Redesigning a minibinder for a SET domain methyltransferase

The target was a SET domain-containing protein-lysine N-methyltransferase from a Methylobacteriaceae bacterium.

Target sequence: MQNSKNRIETDDFRGPVLGRTRVGRVANKGRGLIAAERIVAGEVIEQNLCLVLDLEEGRAIAATRLRHYVYLWEEAAAGDMLALAMGNLSFCNHSSRPNAKIELDKDRALVGLRAAQNIEAGAEVTIDYDYPLEFTVHE

Starting binder: MRGLSEEERRRRREEVVERVIEHAPEEEREELREALEEGEEGKKKFLILARRIRRGMVRRPWDGARESPEAEVMMEVVRLAEEVLLAELGQ

Co-folded model of the target and the binder:
Amino acid sequence: MQNSKNRIETDDFRGPVLGRTRVGRVANKGRGLIAAERIVAGEVIEQNLCLVLDLEEGRAIAATRLRHYVYLWEEAAAGDMLALAMGNLSFCNHSSRPNAKIELDKDRALVGLRAAQNIEAGAEVTIDYDYPLEFTVHE
Amino acid sequence: MRGLSEEERRRRREEVVERVIEHAPEEEREELREALEEGEEGKKKFLILARRIRRGMVRRPWDGARESPEAEVMMEVVRLAEEVLLAELGQ
Repeated sequence: MQNSKNRIETDDFRGPVLGRTRVGRVANKGRGLIAAERIVAGEVIEQNLCLVLDLEEGRAIAATRLRHYVYLWEEAAAGDMLALAMGNLSFCNHSSRPNAKIELDKDRALVGLRAAQNIEAGAEVTIDYDYPLEFTVHE
Repeated sequence: MRGLSEEERRRRREEVVERVIEHAPEEEREELREALEEGEEGKKKFLILARRIRRGMVRRPWDGARESPEAEVMMEVVRLAEEVLLAELGQ
């Protein structure tokens, strides 16, 4: 009678998109996200679960290096809500000429990257950290 | 003269707002000033804009980069403006 309520395959959860990237050293940029295979424009590069932090939790990590490894989840007058993505996503570096875009799935608490152009195997995957948001939290 | 605490609160508000504007990039300052002209909703807009500016200044463009001294100052001035303006908004 093992936990039939827990973690059994459901239509509500599809599992992450993984295996297309690795974390590697990027010259003069520390660690970065690297394409492990060729990725065609419009494809999902990686998608994973995230931990959405409440405002108090977000303020607490602001004094730590964790502030550099979270994604902006939502903006509001009361403050920013932040998300810690699982997998390789938190090592994705910034570029003013990125080859990927962030996609947030608020219903499933997922952070994802979609290729904005073709990305060759071995190339670094980058985003613009100043990505727009279209979602506000409603109670 | 009105009560001293009311005058002191107004002066503090003006101070924290001006410090955010002063330390923001030049191209962002007019938008910050314009937000404040919108009354109470302007305080909310100001905070959202200030946080966006701070985020751009404190972002780490790669793993292991350090914040600039300018970004560190912006972190502090935005924090102070948050304290004052959120209190006024009842938050």

All structures and outcomes here were computed predictions, not laboratory measurements.

Trial 1 made R59I/R60N/E67Y in the starting binder, the initial reference, and predicted affinity fell. Isoleucine kept R59's packing against target H94 and Y129 but not its salt bridge to D130, while N60 let go of target H68 and Y69. Binder Y67 still hydrogen-bonded to target H68 but had no charge to pair with R67. The lost charge pairs may have contributed.

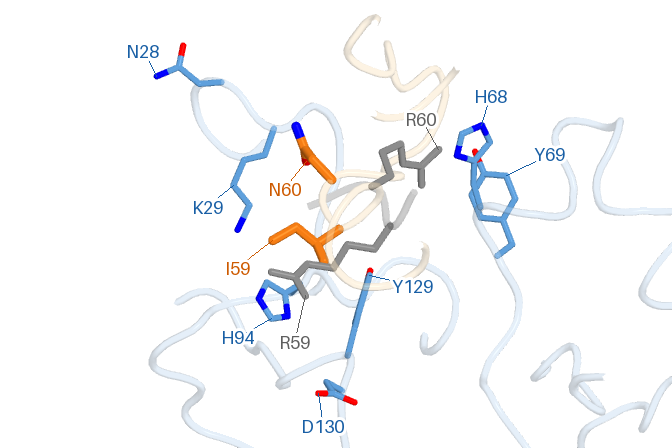
R60N and R59I near target H68, Y69, H94 and D130, with old side chains gray, new ones orange and target residues blue. Each close-up shows one of several predicted models, with close polar atoms joined by dashes; the text goes by what most predictions agree on, which may be fewer bonds.

In trial 2, R55P/R60M lowered predicted affinity. R55, in the binder's third helix, had rested on target L72 and formed salt bridges with E75 and D80. Proline, which is uncharged and tends to disrupt helices, kept none of this. Binder M60 touched only target H68, and the binder shifted.

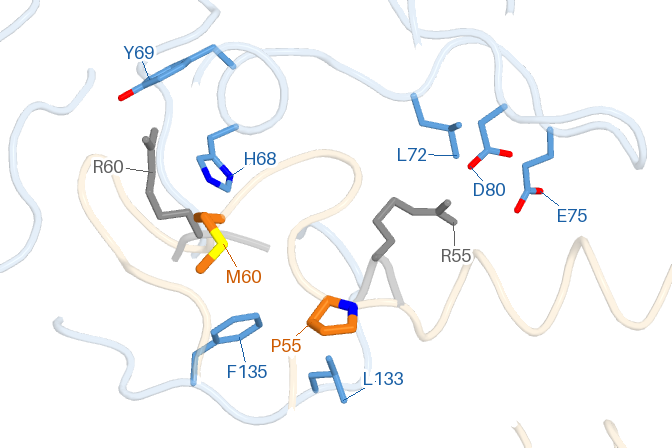
R60M and R55P with target H68, Y69, L72, E75 and D80.

Trial 3 tried K44Y/R55E, and predicted affinity fell sharply. The variant could not be placed reliably, so its contacts were unknown. Binder K44 had touched target A77. Glutamate at 55 would face the acidic target residues E75 and D80, making repulsion a plausible cause.

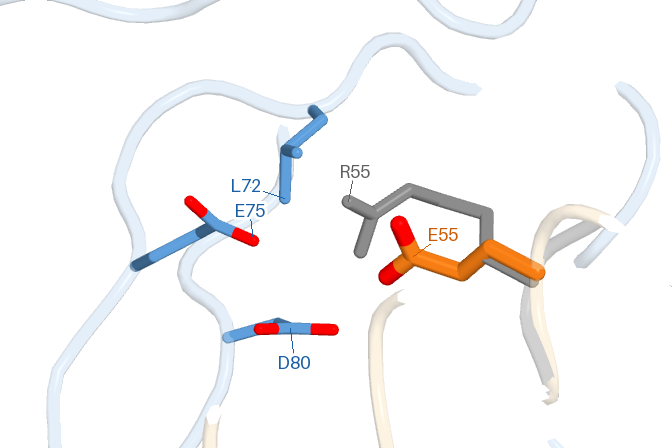
R55E overlaid on the reference pose, beside target L72, E75 and D80.

R52V/R59H/L86K, in trial 4, brought a steep fall in predicted affinity and left the binding position uncertain. It removed the arginines that paired with target E75 and D130, and put a charge where binder L86 had packed against target A78. Any of these could have mattered.

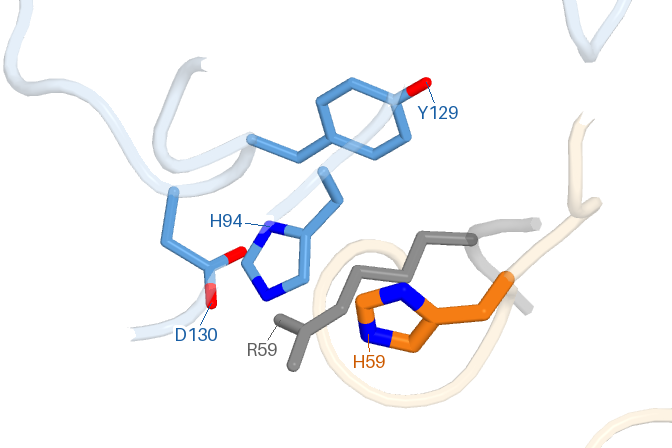
R59H overlaid on the reference pose, near target H94, Y129 and D130.

With L47A/R52Q/E67Y in trial 5, predicted affinity dropped far below the reference, and no dependable complex emerged. Binder L47 had only grazed target A77, whereas binder R52 and E67 had formed salt bridges with target E75 and R67. Neutralizing those side chains seemed the likelier cost.

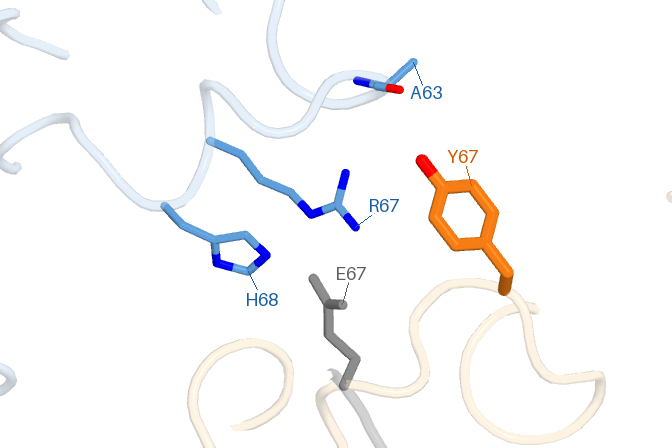
E67Y superimposed on the reference pose, by target R67 and H68.

Trial 6 introduced R51K/E67M, and predicted affinity fell heavily, with no trustworthy placement. Binder R51 had hydrogen-bonded to the backbone of target A76 and A77. Lysine keeps the charge but lacks arginine's broad array of hydrogen-bond donors, and methionine cannot reproduce E67's polar bonds to target R67 and H68. The two effects could not be separated.

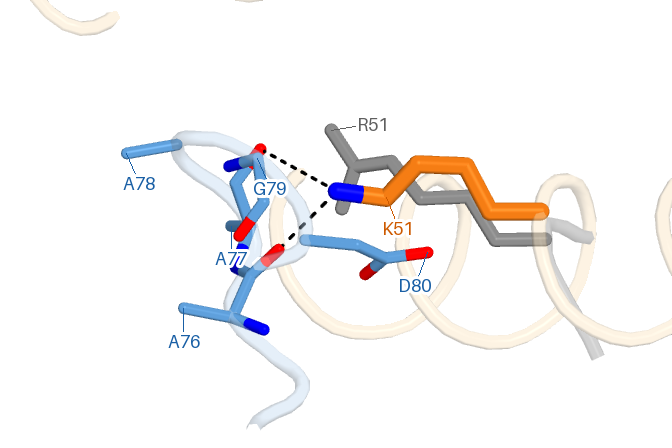
R51K beside target residues A76 through D80.

In trial 7, R2K/D63Y/L86Y sent predicted affinity sharply down and left the pose unresolved. Binder R2 had no stable target contact, and L86 lay against target A78. Binder D63, however, had a salt bridge to target R31 and hydrogen bonds to K29, R31, Y69 and N93. A bulky, neutral tyrosine may have fitted that network poorly.

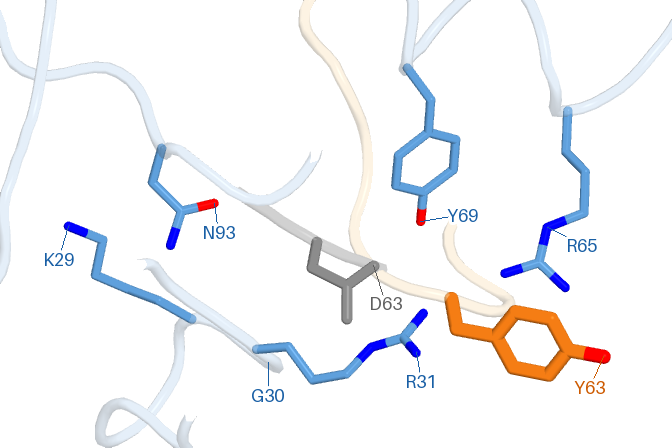
D63Y overlaid on the reference pose, among target K29, R31, Y69 and N93.

Trial 8 paired R59A/E67Y, and predicted affinity fell. Binder A59 still touched target Y129 but lost H94 and D130, while binder Y67 replaced the salt bridge to target R67 with a hydrogen bond. As in trial 1, neutral contacts apparently did not make up for charged ones.

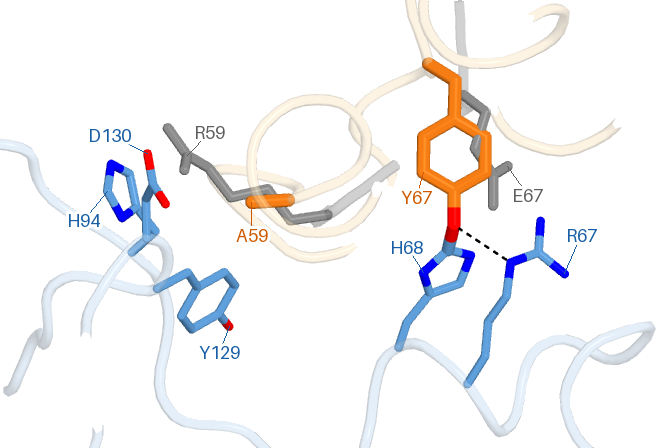
E67Y and R59A with target R67, H68, H94, Y129 and D130.

Trial 9 tried P61L/Q91L, and predicted affinity rose. Binder P61 had only brushed target N93 and H94, but leucine packed on H94 and made a backbone-to-backbone hydrogen bond with it. Proline lacks a backbone NH and restricts the chain, so replacing it may have allowed that bond. At the binder's C-terminus, L91 settled against target A77 and A78, small nonpolar residues that glutamine had hardly reached. Either substitution could have helped, and both were carried into the new reference.

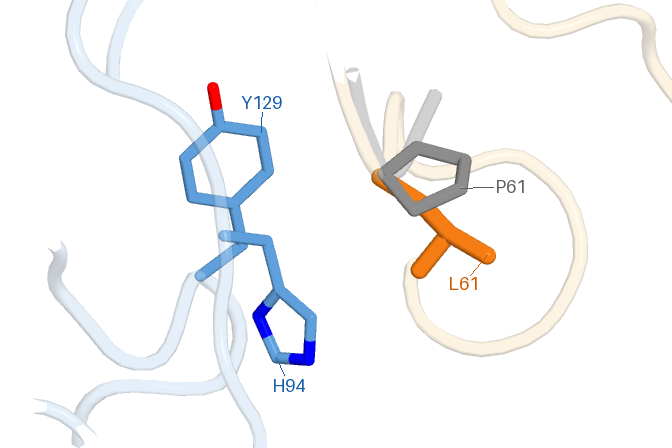
P61L next to target H94 and Y129.

E41D/R59K/E67Q, in trial 10, produced a large fall in predicted affinity. Binder position 41 had no lasting target contact before or after. K59 lost arginine's packing on target H94 and Y129, Q67 only skimmed target R67 and H68, and the binder moved. Even these chemically modest substitutions did not preserve the loop's contacts.

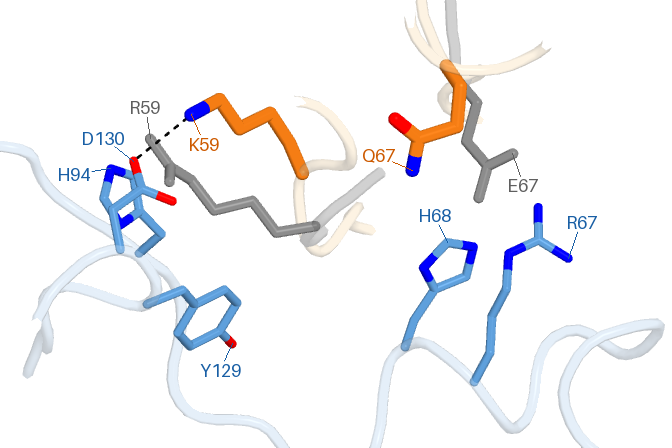
R59K and E67Q with target R67, H68, H94 and Y129.

Trial 11 made I48L/R60I/D63Y, and predicted affinity fell steeply. In the current reference, binder R60 hydrogen-bonded to target N93, Y129 and the backbone of H68, S90 and C92. Isoleucine, with no polar side-chain atoms, lost contact altogether. Binder Y63 lay against target K29 and N93 without aspartate's polar bonds, and L48 touched target E75 and A76 in a shifted pose. Losing the loop's hydrogen bonds was probably costly.

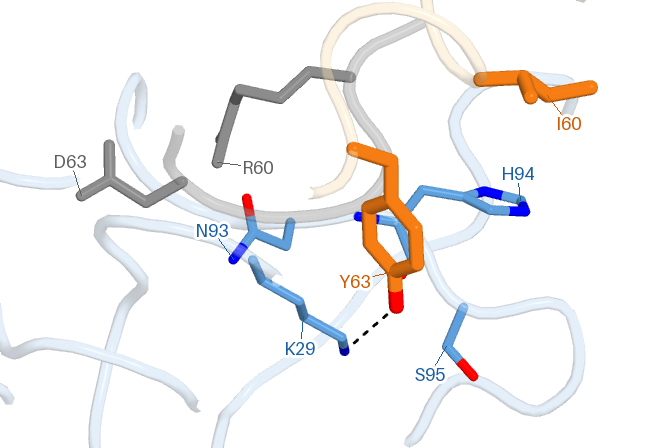
R60I and D63Y near target K29, N93 and H94, with the old binder overlaid on the new pose.

In trial 12, R59A/D63E reduced predicted affinity. Binder A59 retained packing on target H94 and Y129, but E63 left the site around target R31 for H94, S95 and S96 as the binder repositioned. Glutamate has aspartate's charge with an extra carbon, which suggested that length mattered at 63, although that change was not tested alone.

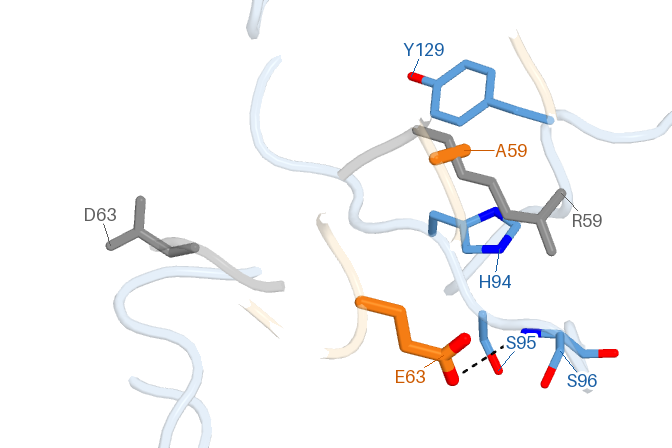
D63E and R59A by target H94, S95, S96 and Y129, with the old binder overlaid on the new pose.

After L47W/R55K/M75Y in trial 13, predicted affinity was far lower, and the complex could not be modelled with confidence. Lysine may not have spanned target E75 and D80 as binder R55 had. Alternatively, the large rings may have crowded target A77, near binder position 47, or target R67, where binder M75 had packed.

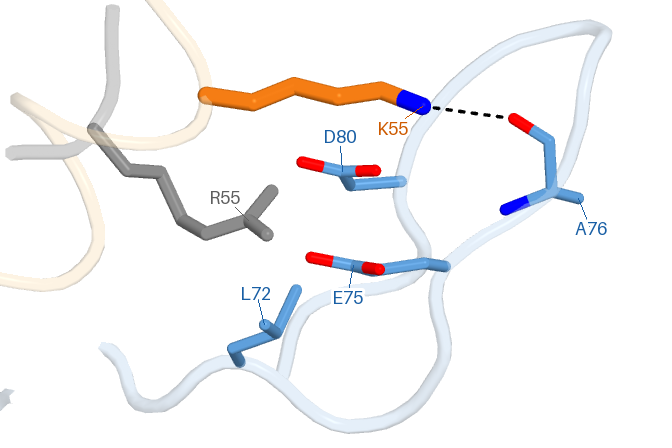
R55K beside target L72, E75, A76 and D80.

Trial 14 tested L47V/L86F/L91T, and predicted affinity fell a long way, with no reliable pose to inspect. These binder leucines had lain on or near target A77 and A78. Shorter branched residues and a rigid ring may have matched that small nonpolar patch less well.

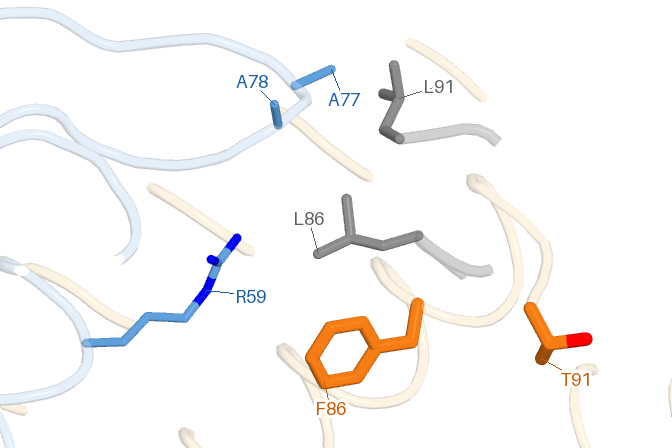
L86F and L91T overlaid on the reference pose, near target A77 and A78.

In trial 15, L61D/W62H/G64D raised predicted affinity. Binder W62 had rested against target K29 and N93. The smaller histidine nestled among target R31, Y69 and S90 through N93, hydrogen-bonding to N93 and the backbone of H68, S90 and F91, while its own backbone paired with target K29 and R31. A compact ring that can donate and accept hydrogen bonds plausibly suited a pocket lined with backbone groups.

Binder D64 added salt bridges to target R31 and R65 and a hydrogen bond to Y69, which glycine had scarcely touched. Binder D61 now lay against target K29, while R60 left target H68, Y69 and N93, took over the backbone bond to H94 and paired with D130. The loop's contacts changed together, so no single substitution could take the credit. This variant became the reference.

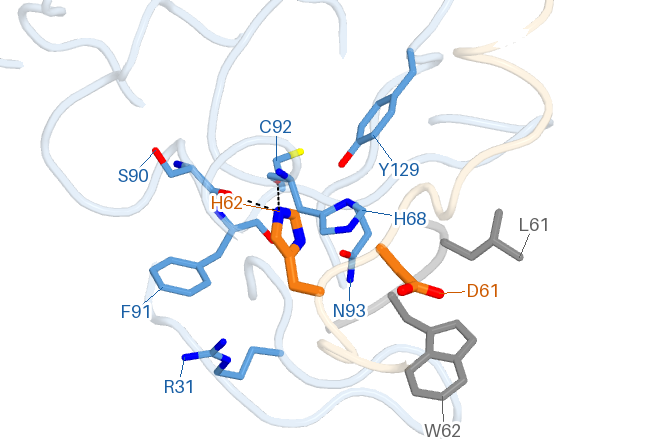
W62H and L61D among target R31, H68 and S90 through N93, with the old binder overlaid on the new pose.

Trial 16 made R60W/H62V, and predicted affinity fell sharply. Binder W60 kept target Y129 but lost H94 and the salt bridge to D130. V62 still packed on target R31, Y69 and F91, but could hydrogen-bond only through its backbone. Packing alone seemed a poor replacement for the polar contacts.

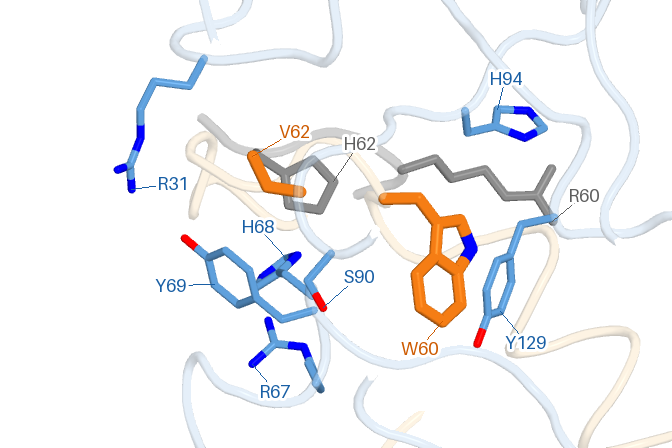
H62V and R60W with target R31, Y69, S90, H94 and Y129.

With R59M/D64E/M75K in trial 17, predicted affinity went down. Binder M59 gained packing on target H94 and Y129, while R60 lost it in the altered pose. E64 kept none of aspartate's contacts with target R31, R65 and Y69, again hinting that charge alone was not enough. Binder K75 lost contact with target R67, possibly through repulsion.

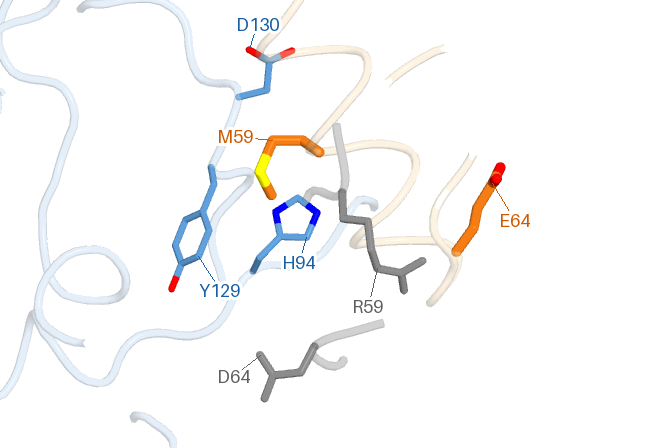
R59M and D64E with target H94, Y129 and D130, the old binder overlaid on the new pose.

L47M/I48F/H62E, in trial 18, cut predicted affinity greatly. Binder M47 was out of steady contact, and F48 packed on target E75 through A77. E62 formed a salt bridge with target R31 but gave up histidine's contacts with S90 through N93. The binder shifted, and its R60 lost target H94 and D130. The new charge pair apparently could not offset those losses.

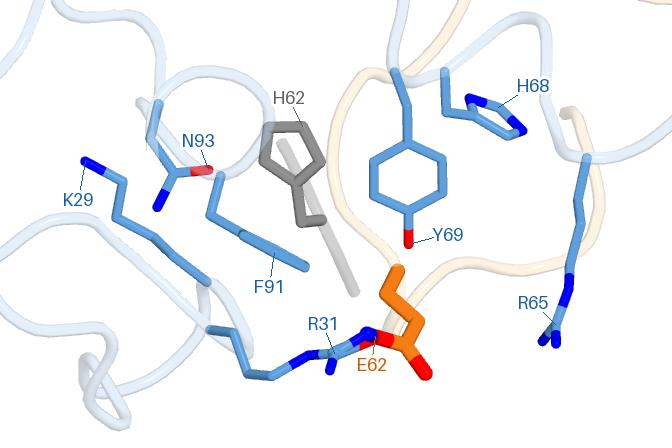
H62E among target R31, H68, Y69, F91 and N93.

Trial 19 combined R51I/R60Y, and predicted affinity fell steeply, leaving no credible placement. Isoleucine could not supply R51's hydrogen bonds to the target backbone at A76 and A77, nor could tyrosine replace R60's salt bridge to target D130. Either loss might explain the result.

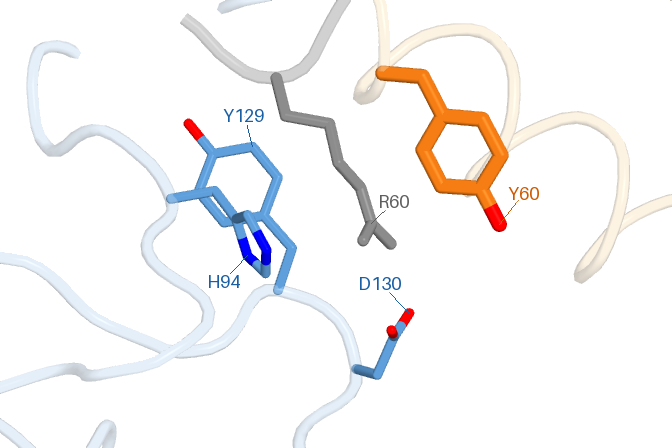
R60Y overlaid on the reference pose, near target H94, Y129 and D130.

The best design came from trial 15. It carried P61D/W62H/G64D/Q91L relative to the start, and its predicted affinity was far higher.

Final binder: MRGLSEEERRRRREEVVERVIEHAPEEEREELREALEEGEEGKKKFLILARRIRRGMVRRDHDDARESPEAEVMMEVVRLAEEVLLAELGL

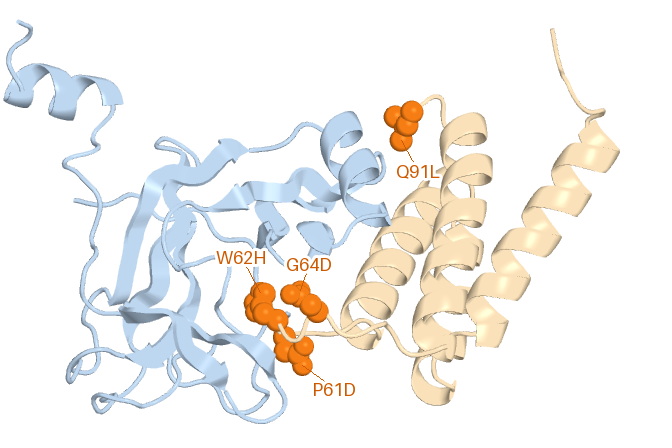
The final complex, with the target pale blue, the binder pale orange and side chains that differ from the start as orange spheres.

The predictions favored a closely fitted polar loop on the binder: arginine at 60 for target H94, Y129 and D130, histidine at 62 for the pocket around target Y69 and S90 through N93, and short aspartates at 63 and 64 near target K29, R31 and R65. Binder E67 supplied an acid for target R67, with M75 packing alongside. On the third helix, the favored designs kept arginines at 51, 52 and 55 for the target backbone at A76 and A77 and the acids E75 and D80. Binder I48, L86 and L91 covered target A76 through A78 with aliphatic side chains.

Because substitutions always came in groups, these preferences remained inferences. The predictions argued against neutralizing or reversing the salt bridges, putting proline in the contact helix, replacing H62 with a nonpolar or acidic residue, and placing aromatic rings at binder positions 60, 63, 67 or 86. They also cautioned against treating lysine as equivalent to arginine, or glutamate to aspartate, since this target appeared to need a matching shape as well as a matching charge.